The target is the molybdopterin synthase sulfur carrier subunit from unclassified Candidatus Bathyarchaeota.

Target sequence: MGKVKVKFFSHLRYATGMKETDMEIDDGEMLIKLIERLIQKFGSNFEDRIKDKETGTLAPFLIMVGQEEISSVNGDLNHRLSNGDVVSLLDPVGGG

Starting minibinder: PSEELERRIRRLIERSAKRVYRENREKLEEMGAETEEDFKTVLLAFLFQYLRLVAFSSREAAERVFRENSEEMAEIVQEVLEEDEELMERLRRR

This is the structural model for those sequences.
């Protein structure tokens, strides 16, 4: 059992109404599982920002795990998280 | 990769980080950066995005460079932020 800090930037702050939240994780929990938990926690406003409505897959946004970058669409979402990780979510630069 | 290629990549990253910071300095705050760690995280994310867009012939090539140089990229971003003494003084007062 571990805990990560999730930070939201740009439009994701507005979609969640928060700057950050702590999330409990299982040891070695995959990043994609954390994203699913976040969708459950924050609901459709968050989901609509991070999913492509037409495909049902993740929309493009950036995930920083510490200082490593993982793309939502091209990155390894099976990346395993550790207790104390800081996971930062950012939509693409310039809203663009 | 040869030592020469590694040096060329390192220099590209450094020039790119300086450019990205110069062009987006105020936008970092607009995205919600409040702490020194926030500025580092957001600037590093901007750098990844910039390099992916303008510096590499394919996304796969860019991802390989990022994996192989992630710690150095973070260090370079920190150095760029440190050069902005006014910002750093403000952030460290908090």
């Amino acid at each position: 059992m571990g805990k990560v800090k999730v930070k939201f930037f740009s439009h994701l702050r507005y979609a969640t109404g928060m700057k950050e939240t702590d999330m409990e994780i299982d040891d070695g929990e995959m990043l994609i599982k954390l994203i699913e938990r976040l969708i459950q926690k924050f609901g459709s406003n968050f989901e609509d920002r991070i999913k492509d409505k037409e495909t049902g897959t993740l929309a493009p946004f950036l995930i920083m795990v510490g200082q490593e970058e993982i793309s939502s669409v091209n990155g390894d979402l099976n990346h395993r998280l550790s207790n104390g990780d800081v996971v930062s979510l950012l939509d693409p630069v310039g809203g663009g | 990769p040869s030592e020469e290629l590694e040096r060329r990549i390192r220099r590209l990253i450094e020039r790119s980080a300086k450019r990205v910071y110069r062009e987006n300095r105020e936008k970092l705050e607009e995205m919600g950066a409040e702490t020194e760690e926030d500025f580092k995280t957001v600037l590093l994310a901007f750098l990844f995005q910039y390099l992916r867009l303008v510096a590499f012939s394919s996304r796969e090539a860019a991802e390989r460079v990022f994996r192989e140089n992630s710690e150095e990229m973070a260090e370079i971003v920190q150095e760029v932020l440190e050069e902005d003494e006014e910002l750093m003084e403000r952030l460290r007062r908090r």

All structures and effects described here come from computational prediction, and none has been confirmed by experiment.

The starting binder is the first reference, the best design so far. Its F48, in helix 2, lies against target M64 and E69. What follows from mutating F to R at position 48?

Prediction: The modelled interaction gets weaker. R48 forms a salt bridge with target E69 but leaves M64, and the binder moves. The new charge pair probably does not repay the lost nonpolar contact.

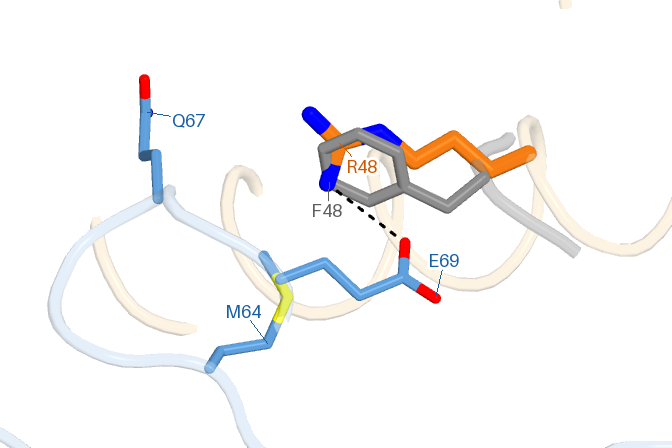
F to R at position 48 with target M64, Q67 and E69, showing the old side chain in gray, the new in orange and target residues in blue. Throughout, dashed lines are the polar contacts of just the one model drawn; the text follows the consensus of the predictions, so the two can differ.

Binder G32 sits in a loop, where its backbone hydrogen-bonds to target R13. How does G to W at position 32 fare?

Prediction: Predicted binding is weaker, although W32 keeps that bond and adds contact with target S10. The contacts do not explain this; the loop may prefer glycine's flexibility.

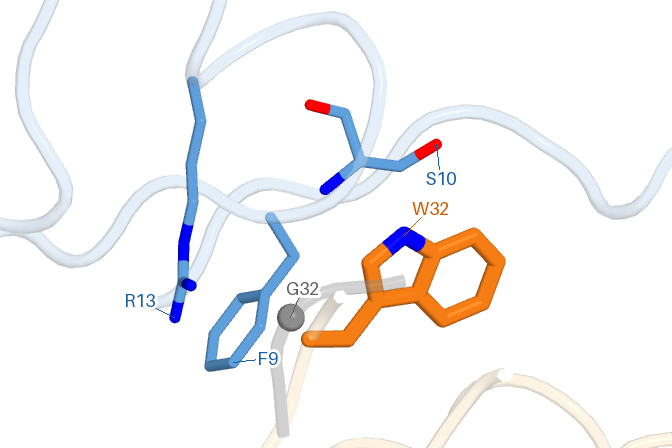
G to W at position 32, with target F9, S10 and R13.

Neither E6 in the binder's helix 1 nor N69 in helix 3 consistently touches the target. What comes of E to K at position 6 with N to Q at position 69?

Prediction: The pair is predicted to be neutral and is not kept. Q69 reaches target V93, while K6 stays clear. The binder repositions, trading some hydrogen bonds for others, so gains and losses may cancel.

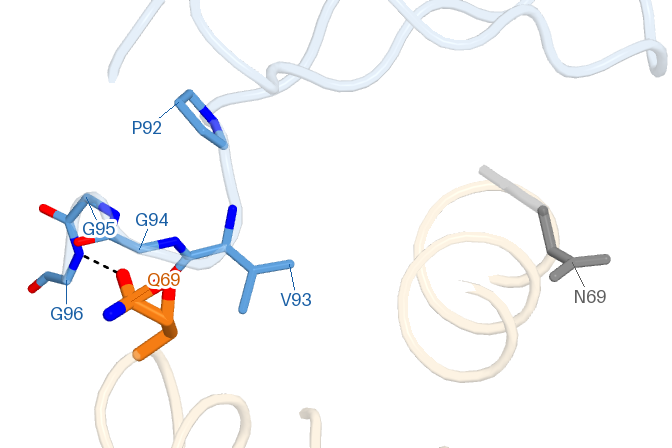
N to Q at position 69, with target P92 through G96 and the old binder superimposed on the new pose.

Binder loop residue A33 grazes target F9, and R52 in helix 2 forms a salt bridge with target E69. What about A to V at position 33 with R to A at position 52?

Prediction: These mutations are predicted to destabilize the complex. V33 rests against target F9, but A52 loses the salt bridge, and binder F48 leaves target M64. The missing bridge is a plausible cause, though the pair cannot establish that.

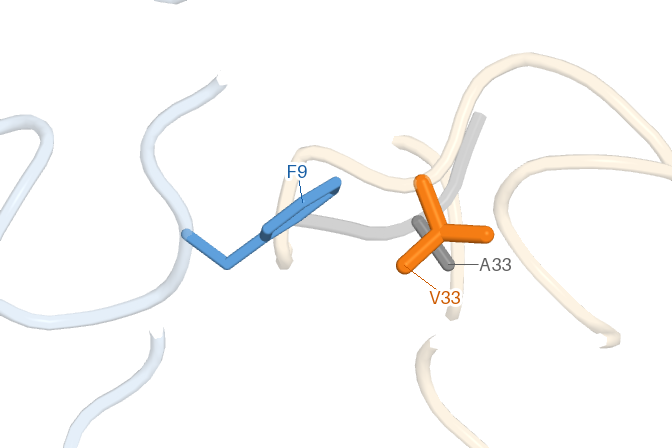
A to V at position 33, with target F9.

What if the same salt-bridging residue changes alone, R to Q at position 52?

Prediction: The mutation is predicted to diminish binding. Shorter and uncharged, Q52 only brushes target E69. Both replacements at this position suggest that the acid needs a long, positive partner.

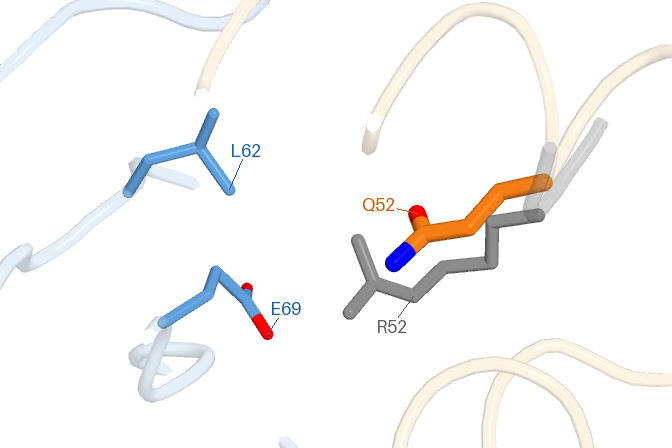
R to Q at position 52, with target L62 and E69.

M31, in the binder's helix 1, leans on target S10 and shares a backbone hydrogen bond with it. What does M to T at position 31 do?

Prediction: Predicted binding is essentially unchanged, and the reference stands. T31 leans on target F9 instead and retains the hydrogen bond, which may matter more than the side chain.

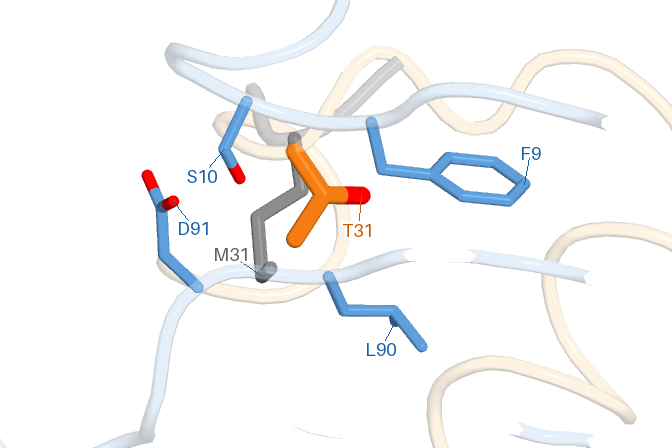
M to T at position 31, with target F9, S10, L90 and D91.

Binder G32 bonds through its backbone to target R13, and A45 in helix 2 nestles against target M64 and L90. What follows from G to L at position 32 with A to E at position 45?

Prediction: The candidate is predicted to be strongly deleterious, and no reliable binding arrangement emerges. Burying a charge against methionine and leucine is probably costly, but losing the loop glycine may also contribute.

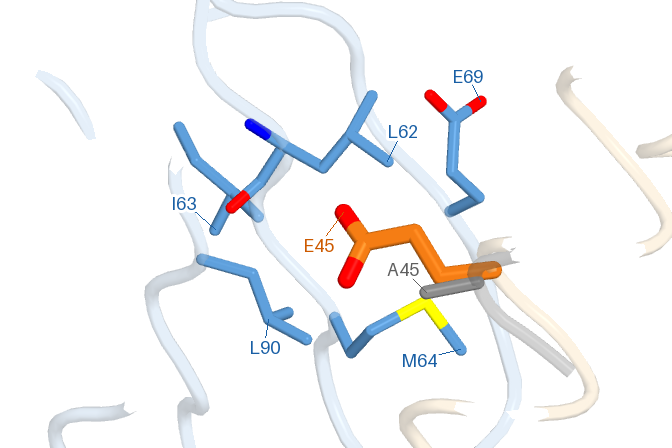
A to E at position 45, with target L62, I63, M64, E69 and L90 and the variant superimposed on the earlier pose.

E72, in the binder's helix 4, has no lasting contact with the target. How does E to D at position 72 fare?

Prediction: The modelled interaction gets stronger, making this candidate the reference. D72 also stays clear, but the binder settles differently. Its R10 gains a salt bridge with target E68 and a hydrogen bond to the backbone of target Q67, while its E6 approaches the like-charged E68. Some contacts go, including binder F48's with target M64. The benefit seems indirect, and why a shorter acid moves the binder is unclear.

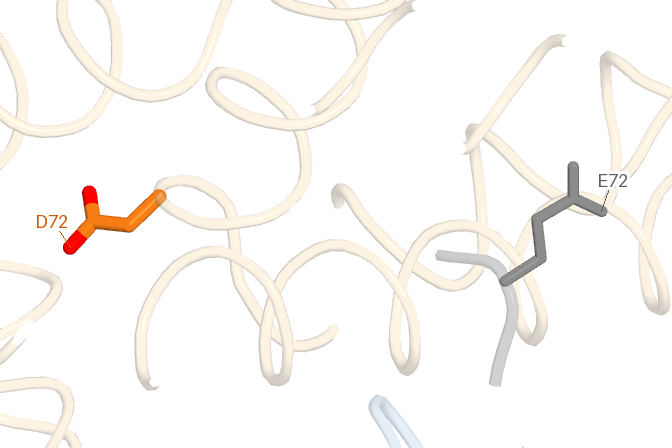
E to D at position 72, with the old binder superimposed on the new pose and no target residue near enough to show.

Binder E6 now lies near target E68, while R59 in helix 3 no longer reaches the target. What comes of E to K at position 6 with R to V at position 59?

Prediction: The pair is predicted to boost binding, and both mutations enter the reference. Neither new residue holds a target contact, but binder M31 gains a backbone hydrogen bond to target R13. Relief of repulsion from E68 may help, which would fit K6 bringing no evident gain before that repulsion arose. V59's share is unknown.

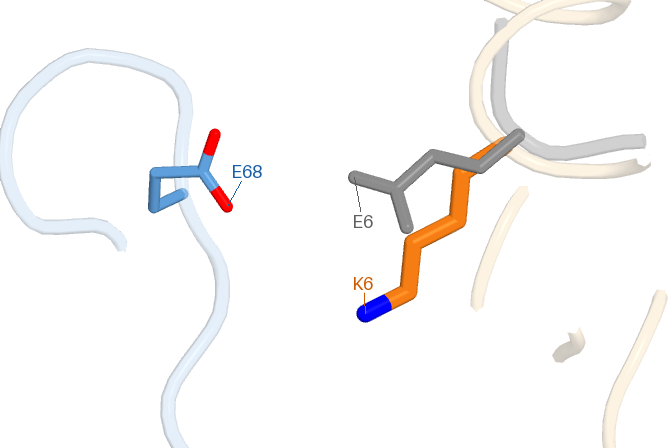
E to K at position 6, with target E68.

Binder R7 in helix 1 and E79 in helix 4 both lack persistent target contacts. What about R to E at position 7 with E to D at position 79?

Prediction: Predicted binding is stronger, and this candidate becomes the reference. Neither new residue engages the target. Binder K40 gains contact with target Q67, yet binder E3 approaches the like-charged target E68, so the contacts offer no clear explanation.

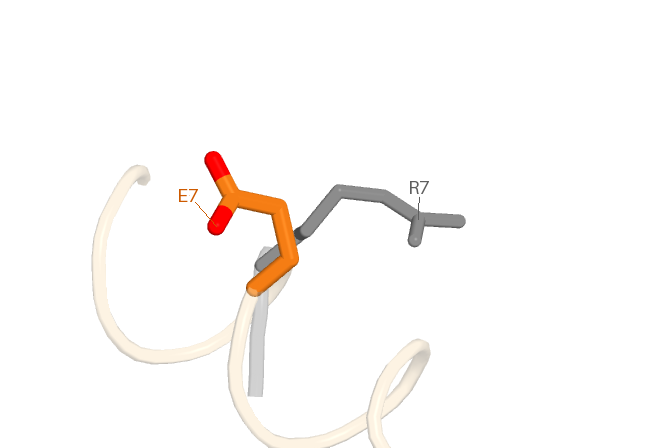
R to E at position 7, with no target residue near enough to show.

In this reference, binder N69 rests against target V93 and G94, and the adjacent loop residue S70 skims V93. What follows from N to Q at position 69 with S to N at position 70?

Prediction: The modelled interaction gets weaker. Q69 touches target P92 and V93 and forms a backbone hydrogen bond with G94, which N70 also contacts. However, binder F46 loses target L90 and V93, and binder K40 loses target Q67. Gains along the target's tail may come at the expense of helix 2.

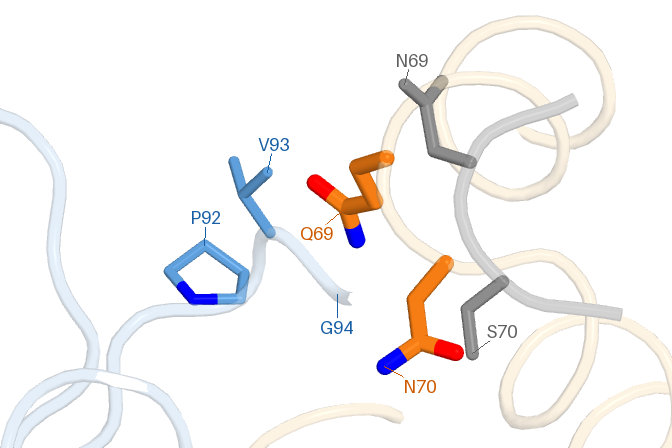
N to Q at position 69 and S to N at position 70, with target P92, V93 and G94.

Binder Q49, in helix 2, lies along target P92 and V93 and hydrogen-bonds to the V93 backbone, while N69 meets target V93 and G94. How does Q to R at position 49 fare with N to Q at position 69?

Prediction: Predicted binding is much weaker. R49 touches target L62 and P92 but lacks the hydrogen bond. Q69 again bonds to the target G94 backbone, and binder F46 again loses target L90 and V93. Arginine may suit this nonpolar patch poorly, but its effect is not isolated.

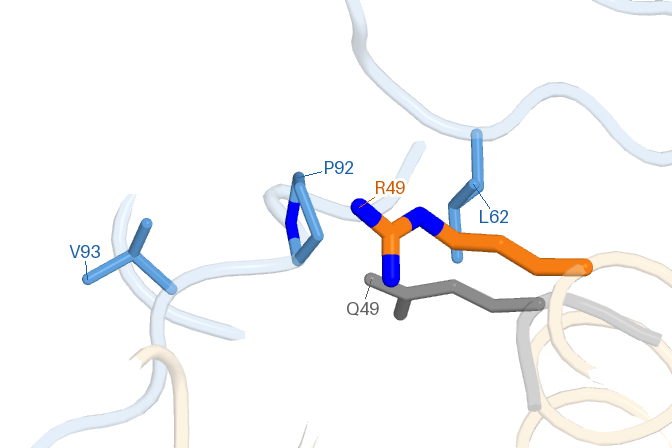
Q to R at position 49, with target L62, P92 and V93.

Binder S58 lies in a loop with no regular target contact. What happens when S to G at position 58 accompanies N to Q at position 69, beside target V93 and G94?

Prediction: The pair is predicted to destabilize the complex greatly. G58 stays clear and Q69 keeps asparagine's partners, but binder E30, K40 and F46 lose target R13, Q67 and L90, respectively. Either mutation could be responsible.

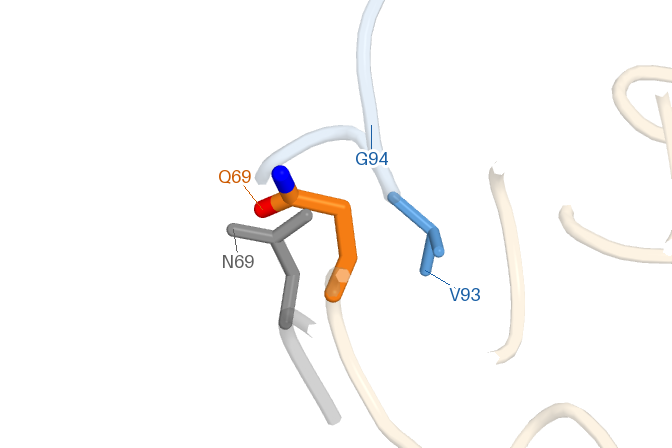
N to Q at position 69, with target V93 and G94.

What does N to Q at position 69 do alone, replacing the residue that meets target V93 and G94?

Prediction: It is predicted to be strongly deleterious. Q69 touches the same residues, yet binder E30, K40 and F46 suffer the same losses, so G58 is not needed to explain them. The extra methylene may disturb the wider fit now that position 69 sits against the target, unlike in the starting binder, where a pair including Q69 was tolerated.

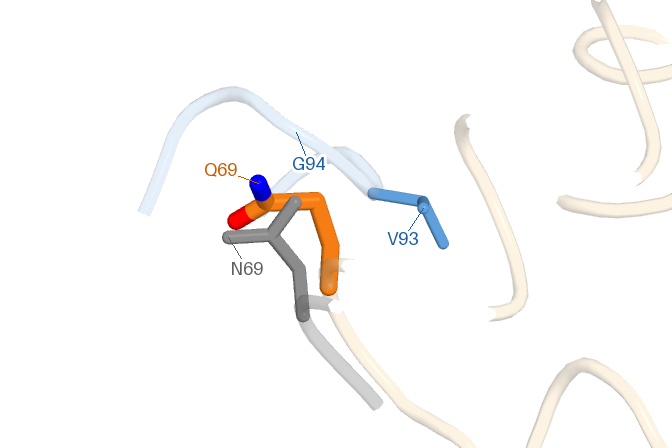
N to Q at position 69, with target V93 and G94.

In helix 2, binder A45 contacts target M64 and L90, and F46 spans target L62, L90, P92 and V93. What comes of A to M at position 45 with F to W at position 46?

Prediction: The modelled interaction gets far weaker. M45 adds target F9 and L62, but W46 only grazes L90 and V93, and binder R10 loses its salt bridge with target E68. The larger side chains probably crowd a snug surface, though neither is tested alone.

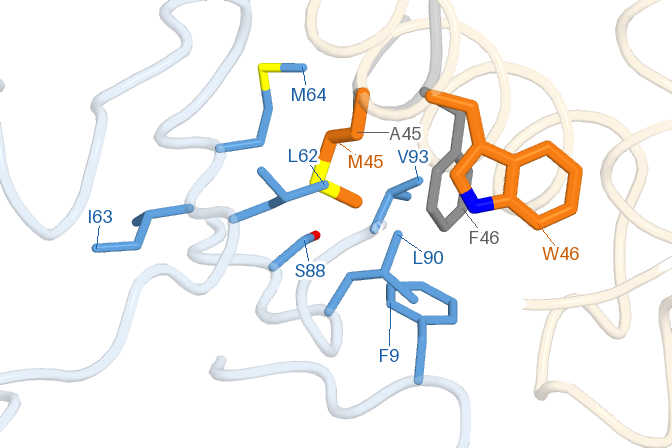
A to M at position 45 and F to W at position 46, with target F9, L62, I63, M64, S88, L90 and V93.

Binder E26, in helix 1, does not engage the target. What about E to R at position 26 with N to Q at position 69, next to target V93 and G94?

Prediction: The candidate is predicted to diminish binding sharply. R26 finds no partner and Q69 keeps the same neighbors. The contacts reveal no cause, but the outcome resembles that of Q69 alone.

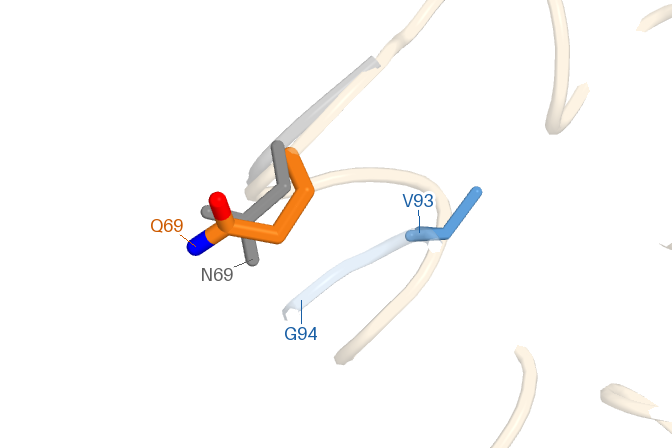
N to Q at position 69, with target V93 and G94.

Binder Y50 belongs to helix 2 but has no consistent target partner. How does Y to M at position 50 fare with N to Q at position 69, where asparagine contacts target V93 and G94?

Prediction: Predicted binding is far weaker. M50 gains no partner, Q69 stays by target V93 and G94, and binder E30, K40 and F46 lose target R13, Q67 and P92, respectively. Q69 could account for the decline by itself.

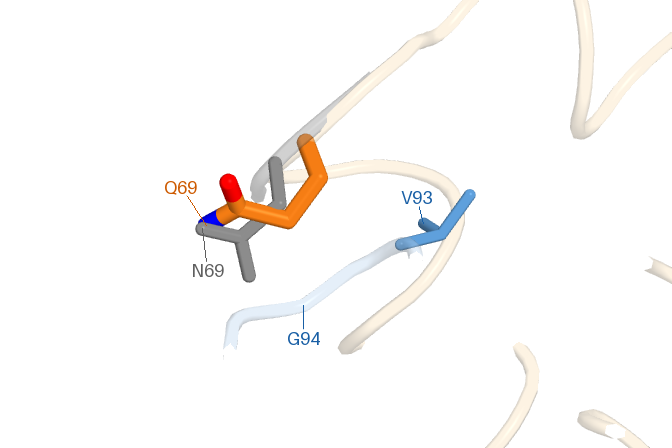
N to Q at position 69, with target V93 and G94.

Binder E36, also in helix 2, makes no lasting target contact. What follows from E to V at position 36 with N to Q at position 69, adjoining target V93 and G94?

Prediction: The pair is predicted to be highly deleterious. V36 stays clear, Q69 retains only target V93, and binder F46 loses target L90 and P92. The glutamine is again the likeliest cause.

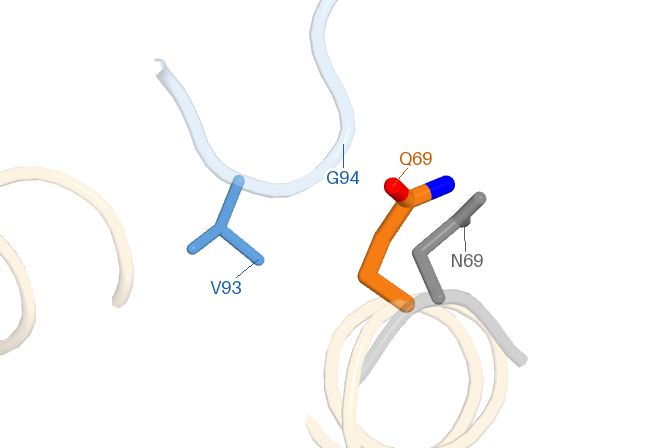
N to Q at position 69, with target V93 and G94.

The best design overall carries E to K at position 6, R to E at position 7, R to V at position 59, E to D at position 72 and E to D at position 79. Its interface is modelled with confidence, and its predicted binding is far stronger than at the start, although none of these residues steadily touches the target.

Final minibinder: PSEELKERIRRLIERSAKRVYRENREKLEEMGAETEEDFKTVLLAFLFQYLRLVAFSSVEAAERVFRENSEDMAEIVQDVLEEDEELMERLRRR

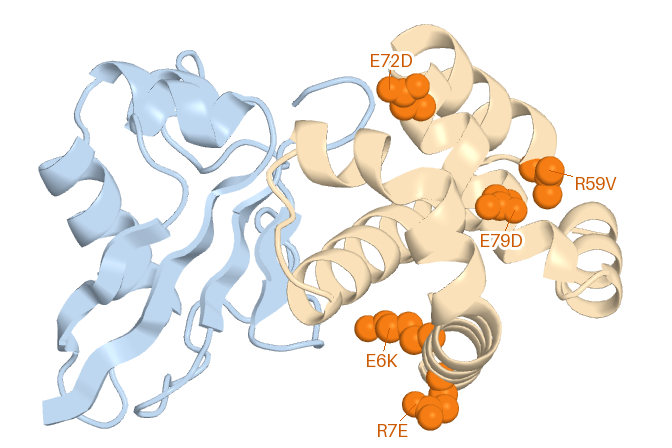
The final complex, with the target pale blue, the binder pale orange and side chains that differ from the start as orange spheres.

The predictions favor a binder whose helix 2 covers the target's nonpolar patch of F9, L62, M64, L90, P92 and V93. Binder T41, V42, L44, A45 and F46 do this, apparently best with a small residue at 45 and phenylalanine at 46. Phenylalanine is also preferred to arginine at 48. Along the target's tail, binder Q49 hydrogen-bonds to the V93 backbone, F66 and M73 add nonpolar contact, and the short amide of N69 fits against V93 and G94.

Around the rim, the predictions favor complementary charges: binder R52 and R10 with target E69 and E68, and binder D38 and E34 with target K7 and K19. Binder positions 30 and 31 hold target R13, and 31 also S10, through backbone hydrogen bonds. The changes to avoid are bulk at 32, an uncharged residue at 52 and, in the final arrangement, glutamine at 69. On the less certain evidence of paired mutations, the predictions also disfavor charge at 45, added bulk at 45 and 46, and an acid at 6 near target E68.